The exposed edge of a β-sheet poses a double problem for a binder: its backbone groups need hydrogen-bond partners, and the side chains beside them need something to fit against. Here the target was the tRNA-splicing endonuclease of an Asgard archaeon, possibly just one domain of it, and the site mixed strand edges with hydrophobic residues and lysines. The binder was a 71-residue miniprotein. Every structure and binding outcome below was computed, not measured.

Target sequence: MAPKYQAQLMGRRIIVWDIDQGTELYSNGFYGKPMGVRKPNLGDEFRDPCELSAFEALYLLEKKKLSIISEEGEKILKADFSKKCQDFYMNFDSKMNVFRYLRNFGYVVRPGLKFGVDFAVYTKGPGLEHSPYMIQIIEKDGKIDPIELVRAGRLATTVRKNFVIASTIKKKLHFFVFNRYKP

Starting binder: SLNIEITLTEEDDGTYVLTFTDVDTGDILLEIIINDDGSLRFRKYDGDDISVKITVSRDDDDYLFVEIEFN

The predicted pose of the binder on its target:
């Protein structure tokens, strides 16, 4: 089956140039964001190309929904793209494991940068509410210092989300959900 | 007022320990030991002023959800 969507790898950016494809990716799973200044409301047509995160792109590639081409227009195979992601981003594999699990389970997984964490996780999507999680992955020999934890706890309370620490140690996923953490 | 640092370290026997430390006192409040098979063991260091409640809410072959509450 031919992939429905196509993105181009431009440096480290993954761009779906076709406006209709980008709109559909966002409408049907909250993948990507417009390259312009503001994200659209649900149901709005994108006015700019859609940029995918490396996690989203690899996930969609794994699902055979997306093909990726180089700057020169040549197809990039899944293994080669995965290797590029590992080279570009620290701890990519551990974070991708968490991303893949949650997406496969049916959650919407968004970048968590505005919350200072790795992922923002929703049951229905951003702006549609319900039990969203702020997930920070802790790596081997890593730490979360008190300043980071206080910030995450206060923000989670403010936006009515649960703060979660995730670990992929021993190839089993552990989600440590913090209830009523009040720094 | 509770200031916690969380660290993940590997022990000599290959287990991993997630340690919750009160940075104001230096006391360890909770250790979560992650065994080779992915199972967990908990060591709580409750005192008169601080208690920890732990609930395993989902347990499956490939994942665990653990709820943690400091009171």
């Amino acid at each position: 089956m031919a992939p429905k969507y196509q993105a181009q790898l431009m440096g480290r950016r993954i761009i779906v140039w076709d406006i209709d494809q980008g709109t559909e990716l966002y409408s049907n799973g909250f993948y990507g964001k417009p390259m312009g200044v503001r994200k659209p409301n649900l149901g709005d047509e994108f006015r700019d190309p859609c940029e995918l995160s490396a996690f989203e792109a690899l996930y969609l590639l794994e699902k055979k929904k997306l093909s990726i081409i180089s700057e020169e227009g040549e197809k990039i195979l899944k293994a080669d793209f995965s290797k590029k992601c590992q080279d570009f981003y620290m701890n990519f594999d551990s974070k991708m494991n968490v991303f893949r699990y949650l997406r496969n389970f049916g959650y919407v997984v968004r970048p968590g940068l505005k919350f200072g964490v790795d992922f923002a996780v929703y049951t229905k999507g951003p702006g549609l509410e319900h039990s969203p999680y702020m997930i920070q992955i802790i790596e081997k020999d890593g730490k979360i210092d008190p300043i980071e934890l206080v910030r995450a706890g206060r923000l989670a309370t403010t936006v009515r989300k649960n703060f979660v620490i995730a670990s992929t140690i021993k190839k089993k996923l552990h989600f440590f959900v913090f209830n009523r953490y009040k720094p | 007022s509770l200031n916690i640092e969380i660290t993940l370290t590997e022990e000599d026997d290959g287990t991993y320990v997630l340690t919750f430390t009160d940075v104001d006192t230096g006391d360890i409040l909770l250790e979560i030991i992650i065994n080779d098979d992915g199972s967990l063991r908990f060591r709580k260091y409750d005192g008169d002023d601080i208690s920890v409640k732990i609930t395993v809410s989902r347990d499956d072959d490939d994942y665990l959800f653990v709820e943690i509450e400091f009171n």

Residues numbered above 100 belong to the target, and the rest to the binder. At the outset, the binder's first strand paired with the target between Asp141 and Ile144, and its sixth strand paired along Leu173 to Asn179. Its middle strands supplied side chains to Ile169, Phe176 and Phe178. Each candidate was built on the working design, the best so far, which began as this sequence.

With Arg58 to Val, on the fifth strand, predicted affinity fell sharply. The arginine had lain against the target's Phe105, and a short, branched valine would lack that reach. No reliable pose emerged, so the lost contact was only a possible cause.

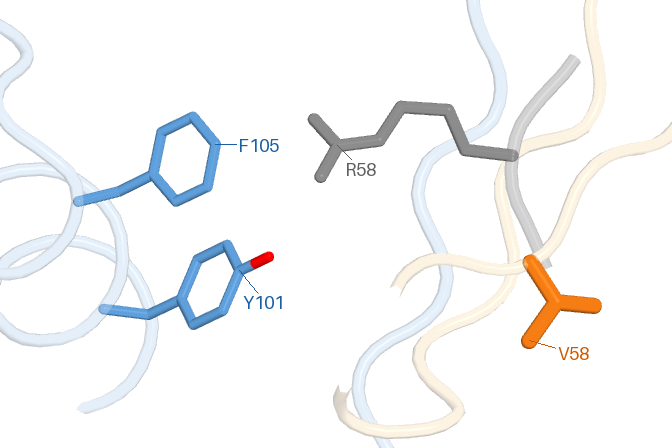
Arg58 to Val near Tyr101 and Phe105, with the old side chain gray, the new one orange and target residues blue. Dashes in these pictures mark polar contacts in a single prediction; a bond that most other predictions lack is treated as absent in the text.

The next candidate combined Leu40 to His with Asp62 to Gly, and modelled binding worsened greatly. Leu40 had rested on His174 and Phe176, while Asp62 had paired its backbone with Leu173. Histidine brings polarity and glycine loosens strands, but the complex could not be placed with confidence and neither swap could be singled out.

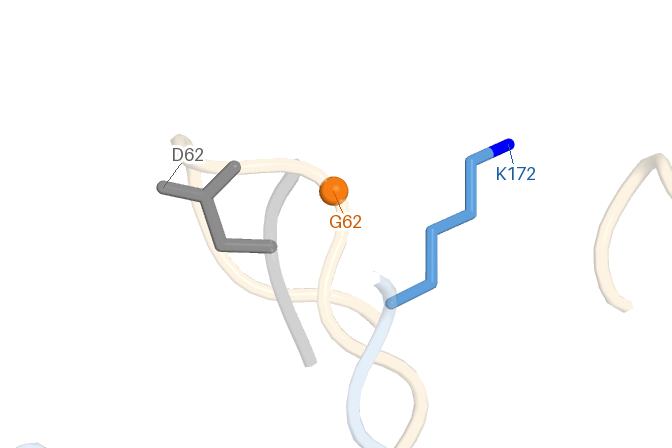
Asp62 to Gly beside the target's Lys172.

Leu8 to Phe together with Phe65 to Lys was probably far looser than the working design, by prediction. Leu8 had fitted against Ile138 and Ile169 while bonding to the backbone of Asp141 and Gly142, and Phe65 had met Phe175. Crowding at the first position or charge at the second could have been responsible; the pose was too uncertain to tell.

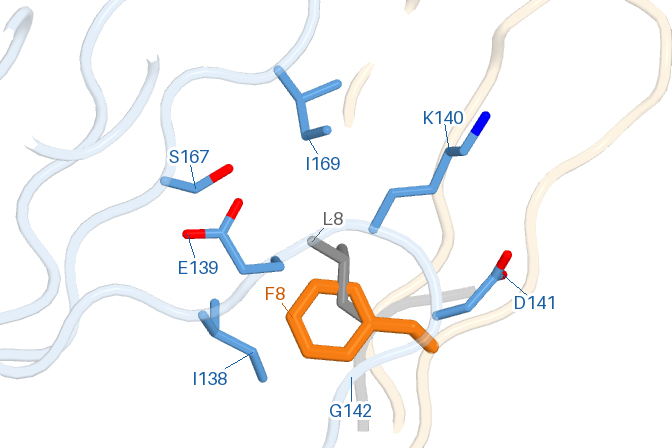
Leu8 to Phe near Ile138 and Ile169, with the variant laid onto the earlier pose.

For Leu64 to Val, on the sixth strand, computed affinity rose substantially. Valine kept the backbone bonds to Leu173 and Phe175 and the contact with His174, and also touched Lys172. Elsewhere Ile34 reached Ile169 and Tyr63 reached Phe175, while Gly38 and Leu40 let go of His174. A compact side chain that favors strands may have let the paired edges settle better. This became the working design.

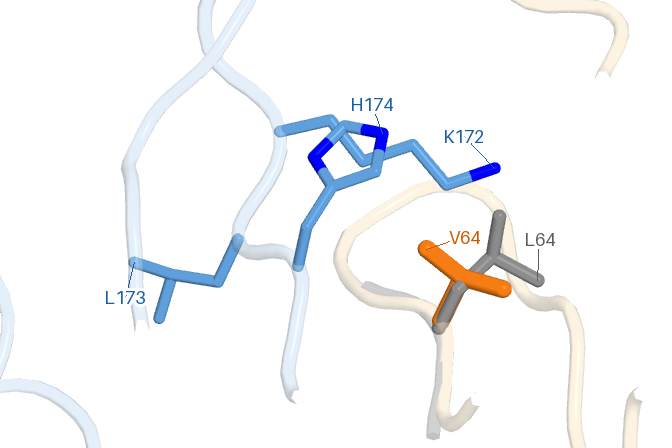
Leu64 to Val alongside Lys172, Leu173 and His174.

Gly38 to Gln, on the fourth strand, made predicted binding much worse. Where glycine had no lasting contact, glutamine hydrogen-bonded to His174 and the backbone of Ile169 and Lys170, and leaned on Lys172. Leu8, however, lost Ile169. The added bonds did not explain the result, though a side chain here may have wedged the partners apart.

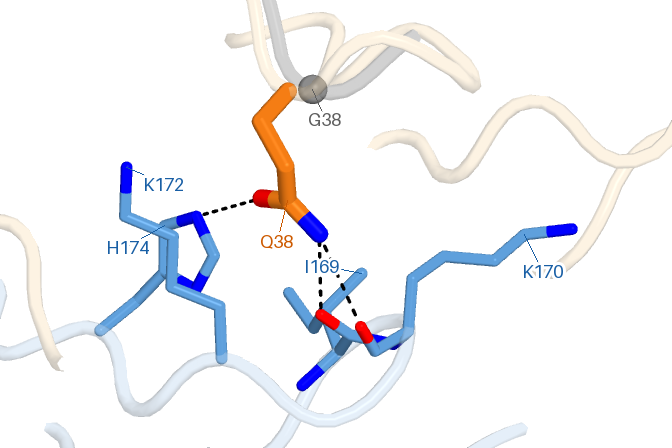
Gly38 to Gln among Ile169, Lys170, Lys172 and His174.

Phe70 to Lys was expected to bind far more loosely than the working design. The phenylalanine, at the end of the sixth strand, had sat against Phe178, and the variant found no dependable pose. A charged side chain was presumably a poor substitute on that aromatic surface.

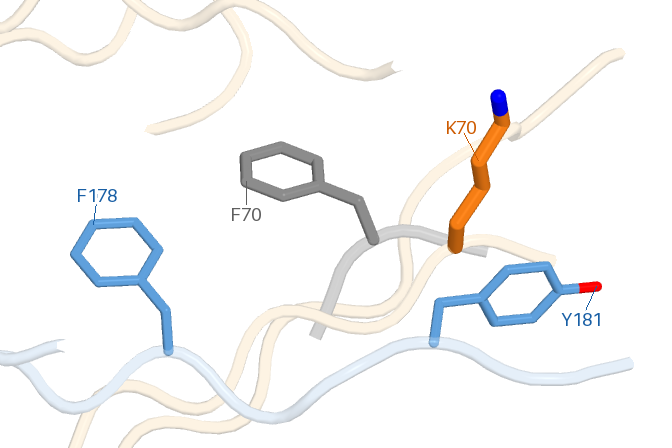
Phe70 to Lys near Phe178 and Tyr181, with the variant laid onto the earlier pose.

For Asp36 to Glu with Tyr63 to Trp, predicted affinity dropped steeply. The loop aspartate had formed a salt bridge with Lys170, which the longer glutamate hardly reached. Tryptophan kept Phe175 but traded Tyr101 and Leu173 for Leu102 and Tyr107. Either the lost ion pair or the larger ring could have done the damage.

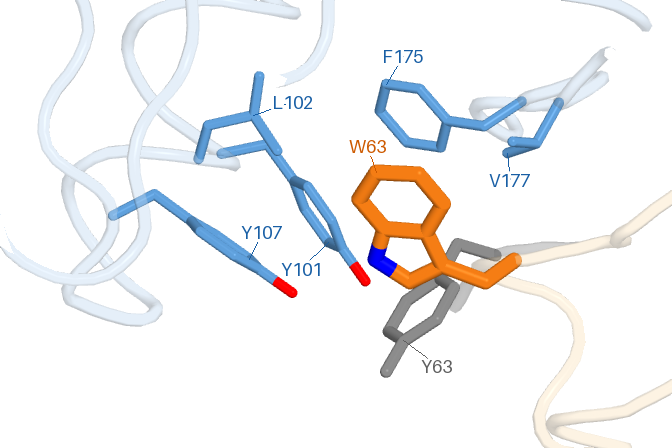
Tyr63 to Trp near Tyr101, Leu102, Tyr107 and Phe175, with the old binder laid onto the new pose.

Glu10 to Trp, on the first strand, worsened modelled binding. Both side chains lay along Lys140, but only glutamate could form a salt bridge with it. The charge pairing apparently mattered more than a broad ring against the lysine.

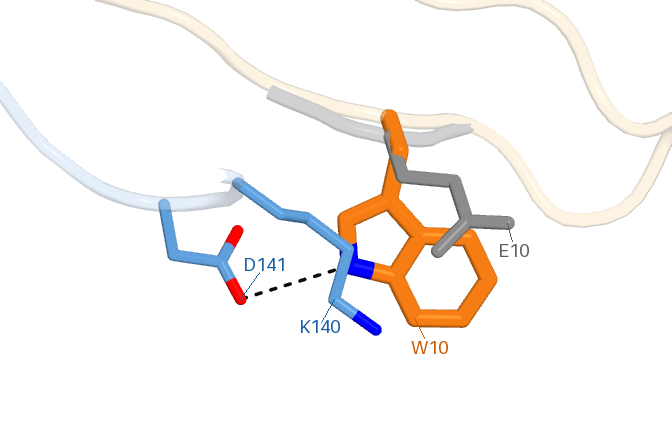
Glu10 to Trp beside Lys140 and Asp141.

Asp62 to Leu came out as probably much looser in the prediction. The backbone bond to Leu173 at the start of the sixth strand dwindled to a glancing contact, and Asp59 lost a salt bridge with Lys172. Aspartate may have helped shape this acidic stretch of the binder so that it met the target properly.

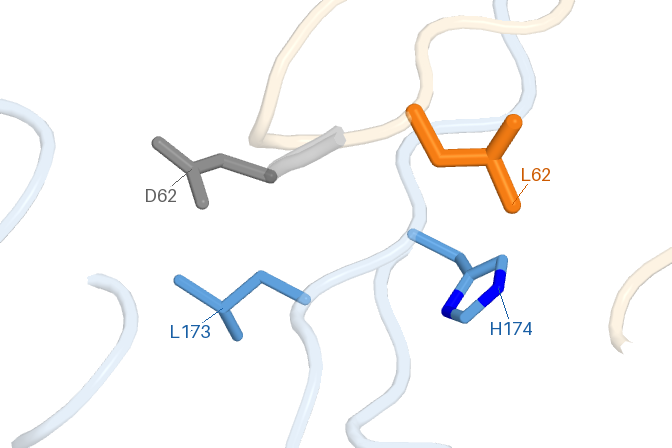
Asp62 to Leu near Leu173 and His174, with the old binder laid onto the new pose.

With Ile4 to Asn and Val23 to Tyr, computed affinity fell a long way. Ile4 had covered Leu149, whereas asparagine only grazed Pro146. Tyrosine kept the loop's contact with Pro146 and added Ile147, but Leu8 lost Ile169 and Tyr63 lost Phe175. Uncovering Leu149 was a plausible cost, though the swaps were not tested separately.

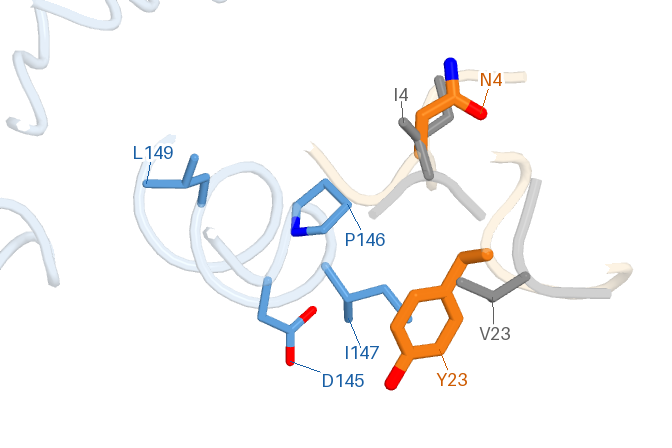
Ile4 to Asn and Val23 to Tyr around Pro146, Ile147 and Leu149.

Tyr63 to Asn improved predicted binding. The tyrosine had spread across Tyr101, Leu173 and Phe175; asparagine touched only Leu173 but hydrogen-bonded to its backbone. At the far end of the interface, Ser1 engaged Glu148 and Leu2 paired with Leu149, although Ile6 lost Leu149 and Asp59 lost its bridge to Lys172. A small polar group seemed to suit this strand edge better than a ring, and the swap joined Val64 in the working design.

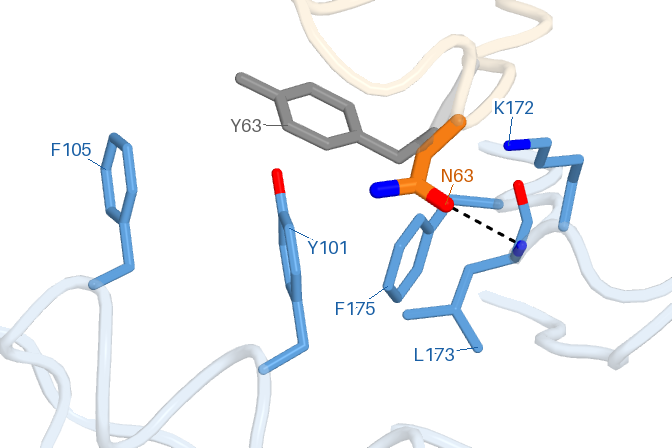
Tyr63 to Asn near Tyr101, Leu173 and Phe175.

Asp36 to Trp with Val64 to Ile was predicted to be far looser than the working design. Isoleucine preserved the backbone pairing and the His174 contact and touched Lys172, while tryptophan gave up the salt bridge to Lys170. The lost bridge was the more visible change, but extra bulk at position 64 could also have contributed.

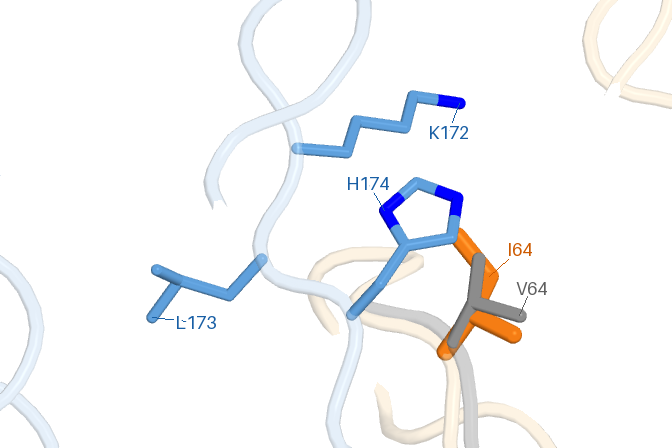
Val64 to Ile alongside Lys172, Leu173 and His174.

For Leu18 to Tyr, on the second strand, modelled affinity fell heavily. Leucine had touched only Phe176; tyrosine added Ile138, Ile169 and a hydrogen bond to Ser167. Meanwhile Ser1 and Leu2 came away from Glu148 and Leu149. The ring may have been too large for the middle of the interface, shifting the binder at the expense of its amino terminus.

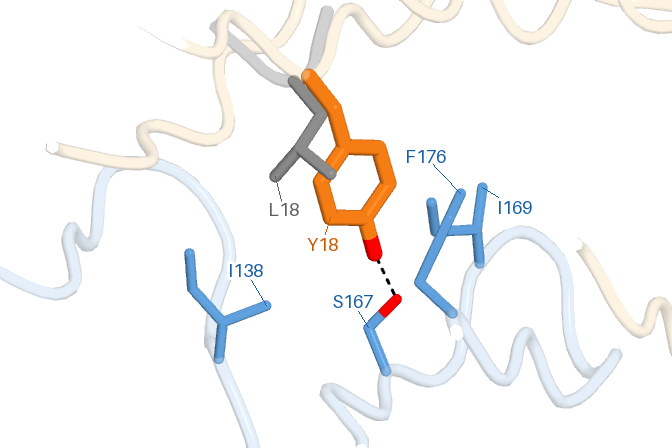
Leu18 to Tyr among Ile138, Ser167, Ile169 and Phe176.

Leu2 to Val with Ile68 to Leu improved computed binding. Position 2 kept its backbone bond to Leu149, and position 68 kept its pairing with Val177 and Asn179 while the leucine gained Phe178. Further along, Phe70 paired with Ala156 and the backbone of Asn71 bonded to Arg151. Leucine's branching may have fitted Phe178 better, but the credit could not be divided, and both swaps entered the working design.

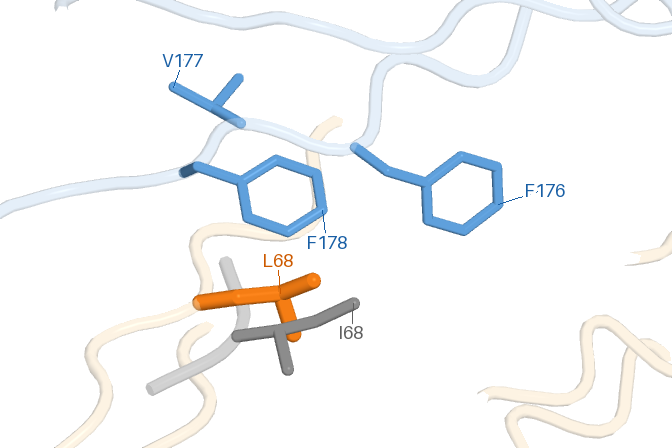
Ile68 to Leu beside Phe176, Val177 and Phe178.

Ile6 to Val was, by prediction, probably indistinguishable from the working design. Valine retained the backbone bond to Ile144 and the packing against Ile144 and Ile165, but fell short of Ile147 and Phe178. New contacts from Leu8 to Lys140 and from Leu18 to Ile138 may have compensated. The isoleucine stayed.

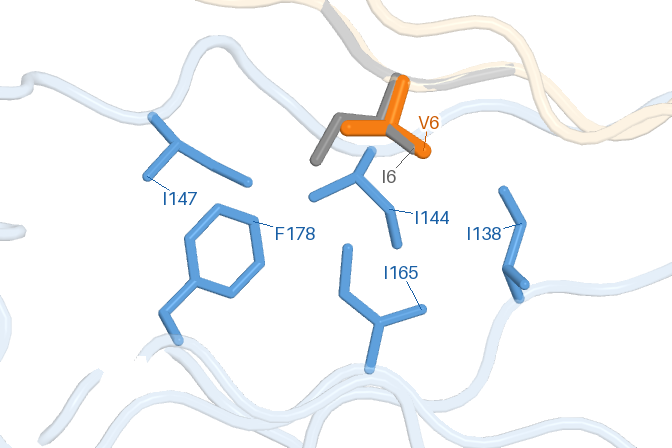
Ile6 to Val among Ile144, Ile147, Ile165 and Phe178.

With Leu18 to Phe and Ile50 to Val, predicted affinity dropped sharply. Phenylalanine reached beyond Phe176 to Ile138 and Ile169, while loop position 50 lost its faint contact with Leu149 and Arg151. The amino terminus again released Glu148 and Leu149. The resemblance to the tyrosine variant pointed to ring bulk at position 18, without clearing the other swap.

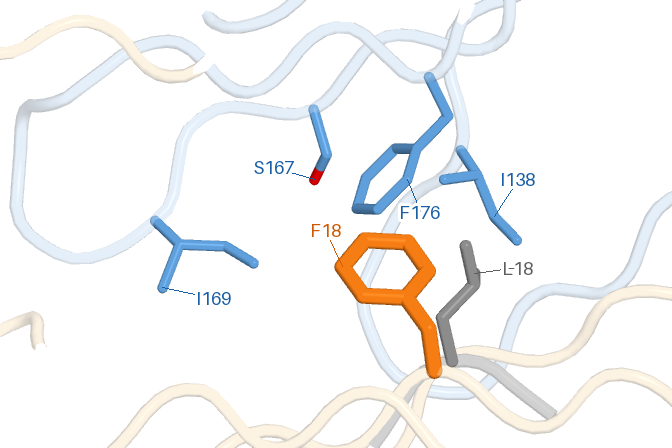
Leu18 to Phe among Ile138, Ser167, Ile169 and Phe176.

Ile32 to Ala, on the third strand, weakened modelled binding. Alanine still touched Phe176, but Phe70 and Asn71 lost their bonds to Ala156 and Arg151. A lone methyl group probably left too little support against the aromatic ring, allowing the binder to shift.

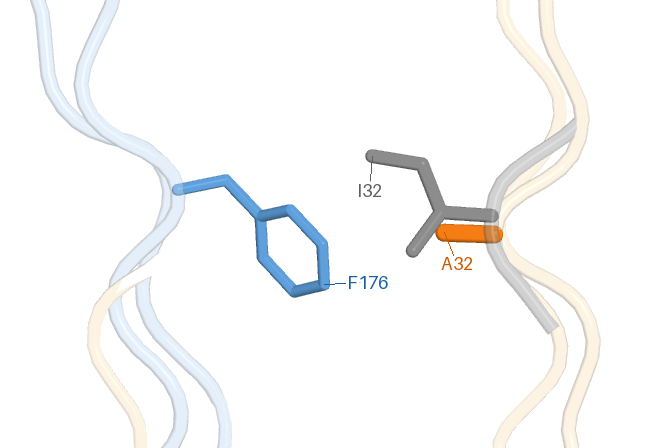
Ile32 to Ala against Phe176.

Ile34 to Phe, on the same strand, was expected to be much looser than the working design. Isoleucine had touched only Ile169, and the ring added Ser167, His174 and Phe176. Once more, Ser1 and Val2 left Glu148 and Leu149. As at position 18, extra bulk in the center seemed to come at the cost of the outer strand pairing.

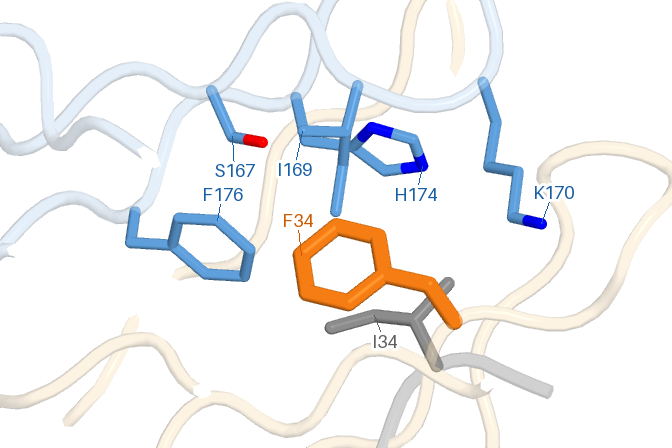
Ile34 to Phe among Ser167, Ile169, His174 and Phe176.

The best design overall carried Leu2 to Val, Tyr63 to Asn, Leu64 to Val and Ile68 to Leu. It had a confidently modelled interface and was predicted to bind far better than the start.

Final binder: SVNIEITLTEEDDGTYVLTFTDVDTGDILLEIIINDDGSLRFRKYDGDDISVKITVSRDDDDNVFVELEFN

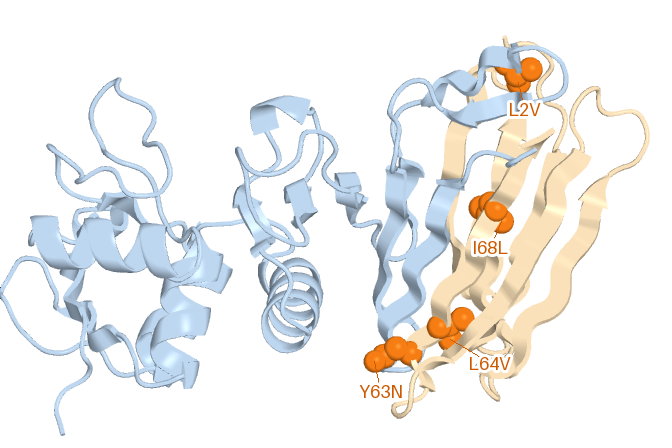
The whole final complex, with the target pale blue, the binder pale orange and side chains that differ from the start as orange spheres.

The predictions favored a binder that paired with both target edges along their length, from Asp141 to Leu149 through its first strand and from Leu173 to Asn179 through its sixth. On the sixth strand they preferred compact Val64, small polar Asn63 and aromatic Phe70, with Leu68 against Phe178 as part of a favorable pair of swaps. Between the edges, medium aliphatic side chains at 8, 18, 32 and 34 covered Ile138, Ile169 and Phe176, and position 6 accepted isoleucine or valine. At the rim, the models favored keeping Glu10 opposite Lys140, Arg58, Asp62 and, less certainly, Asp36 opposite Lys170.

They argued against aromatic rings at 18 or 34, glutamine in place of Gly38, trimming Ile32 to alanine and putting a lysine against Phe178. Added contacts at the center repeatedly came with weaker predicted binding, so the models favored side chains that filled the space while leaving both strand pairings intact.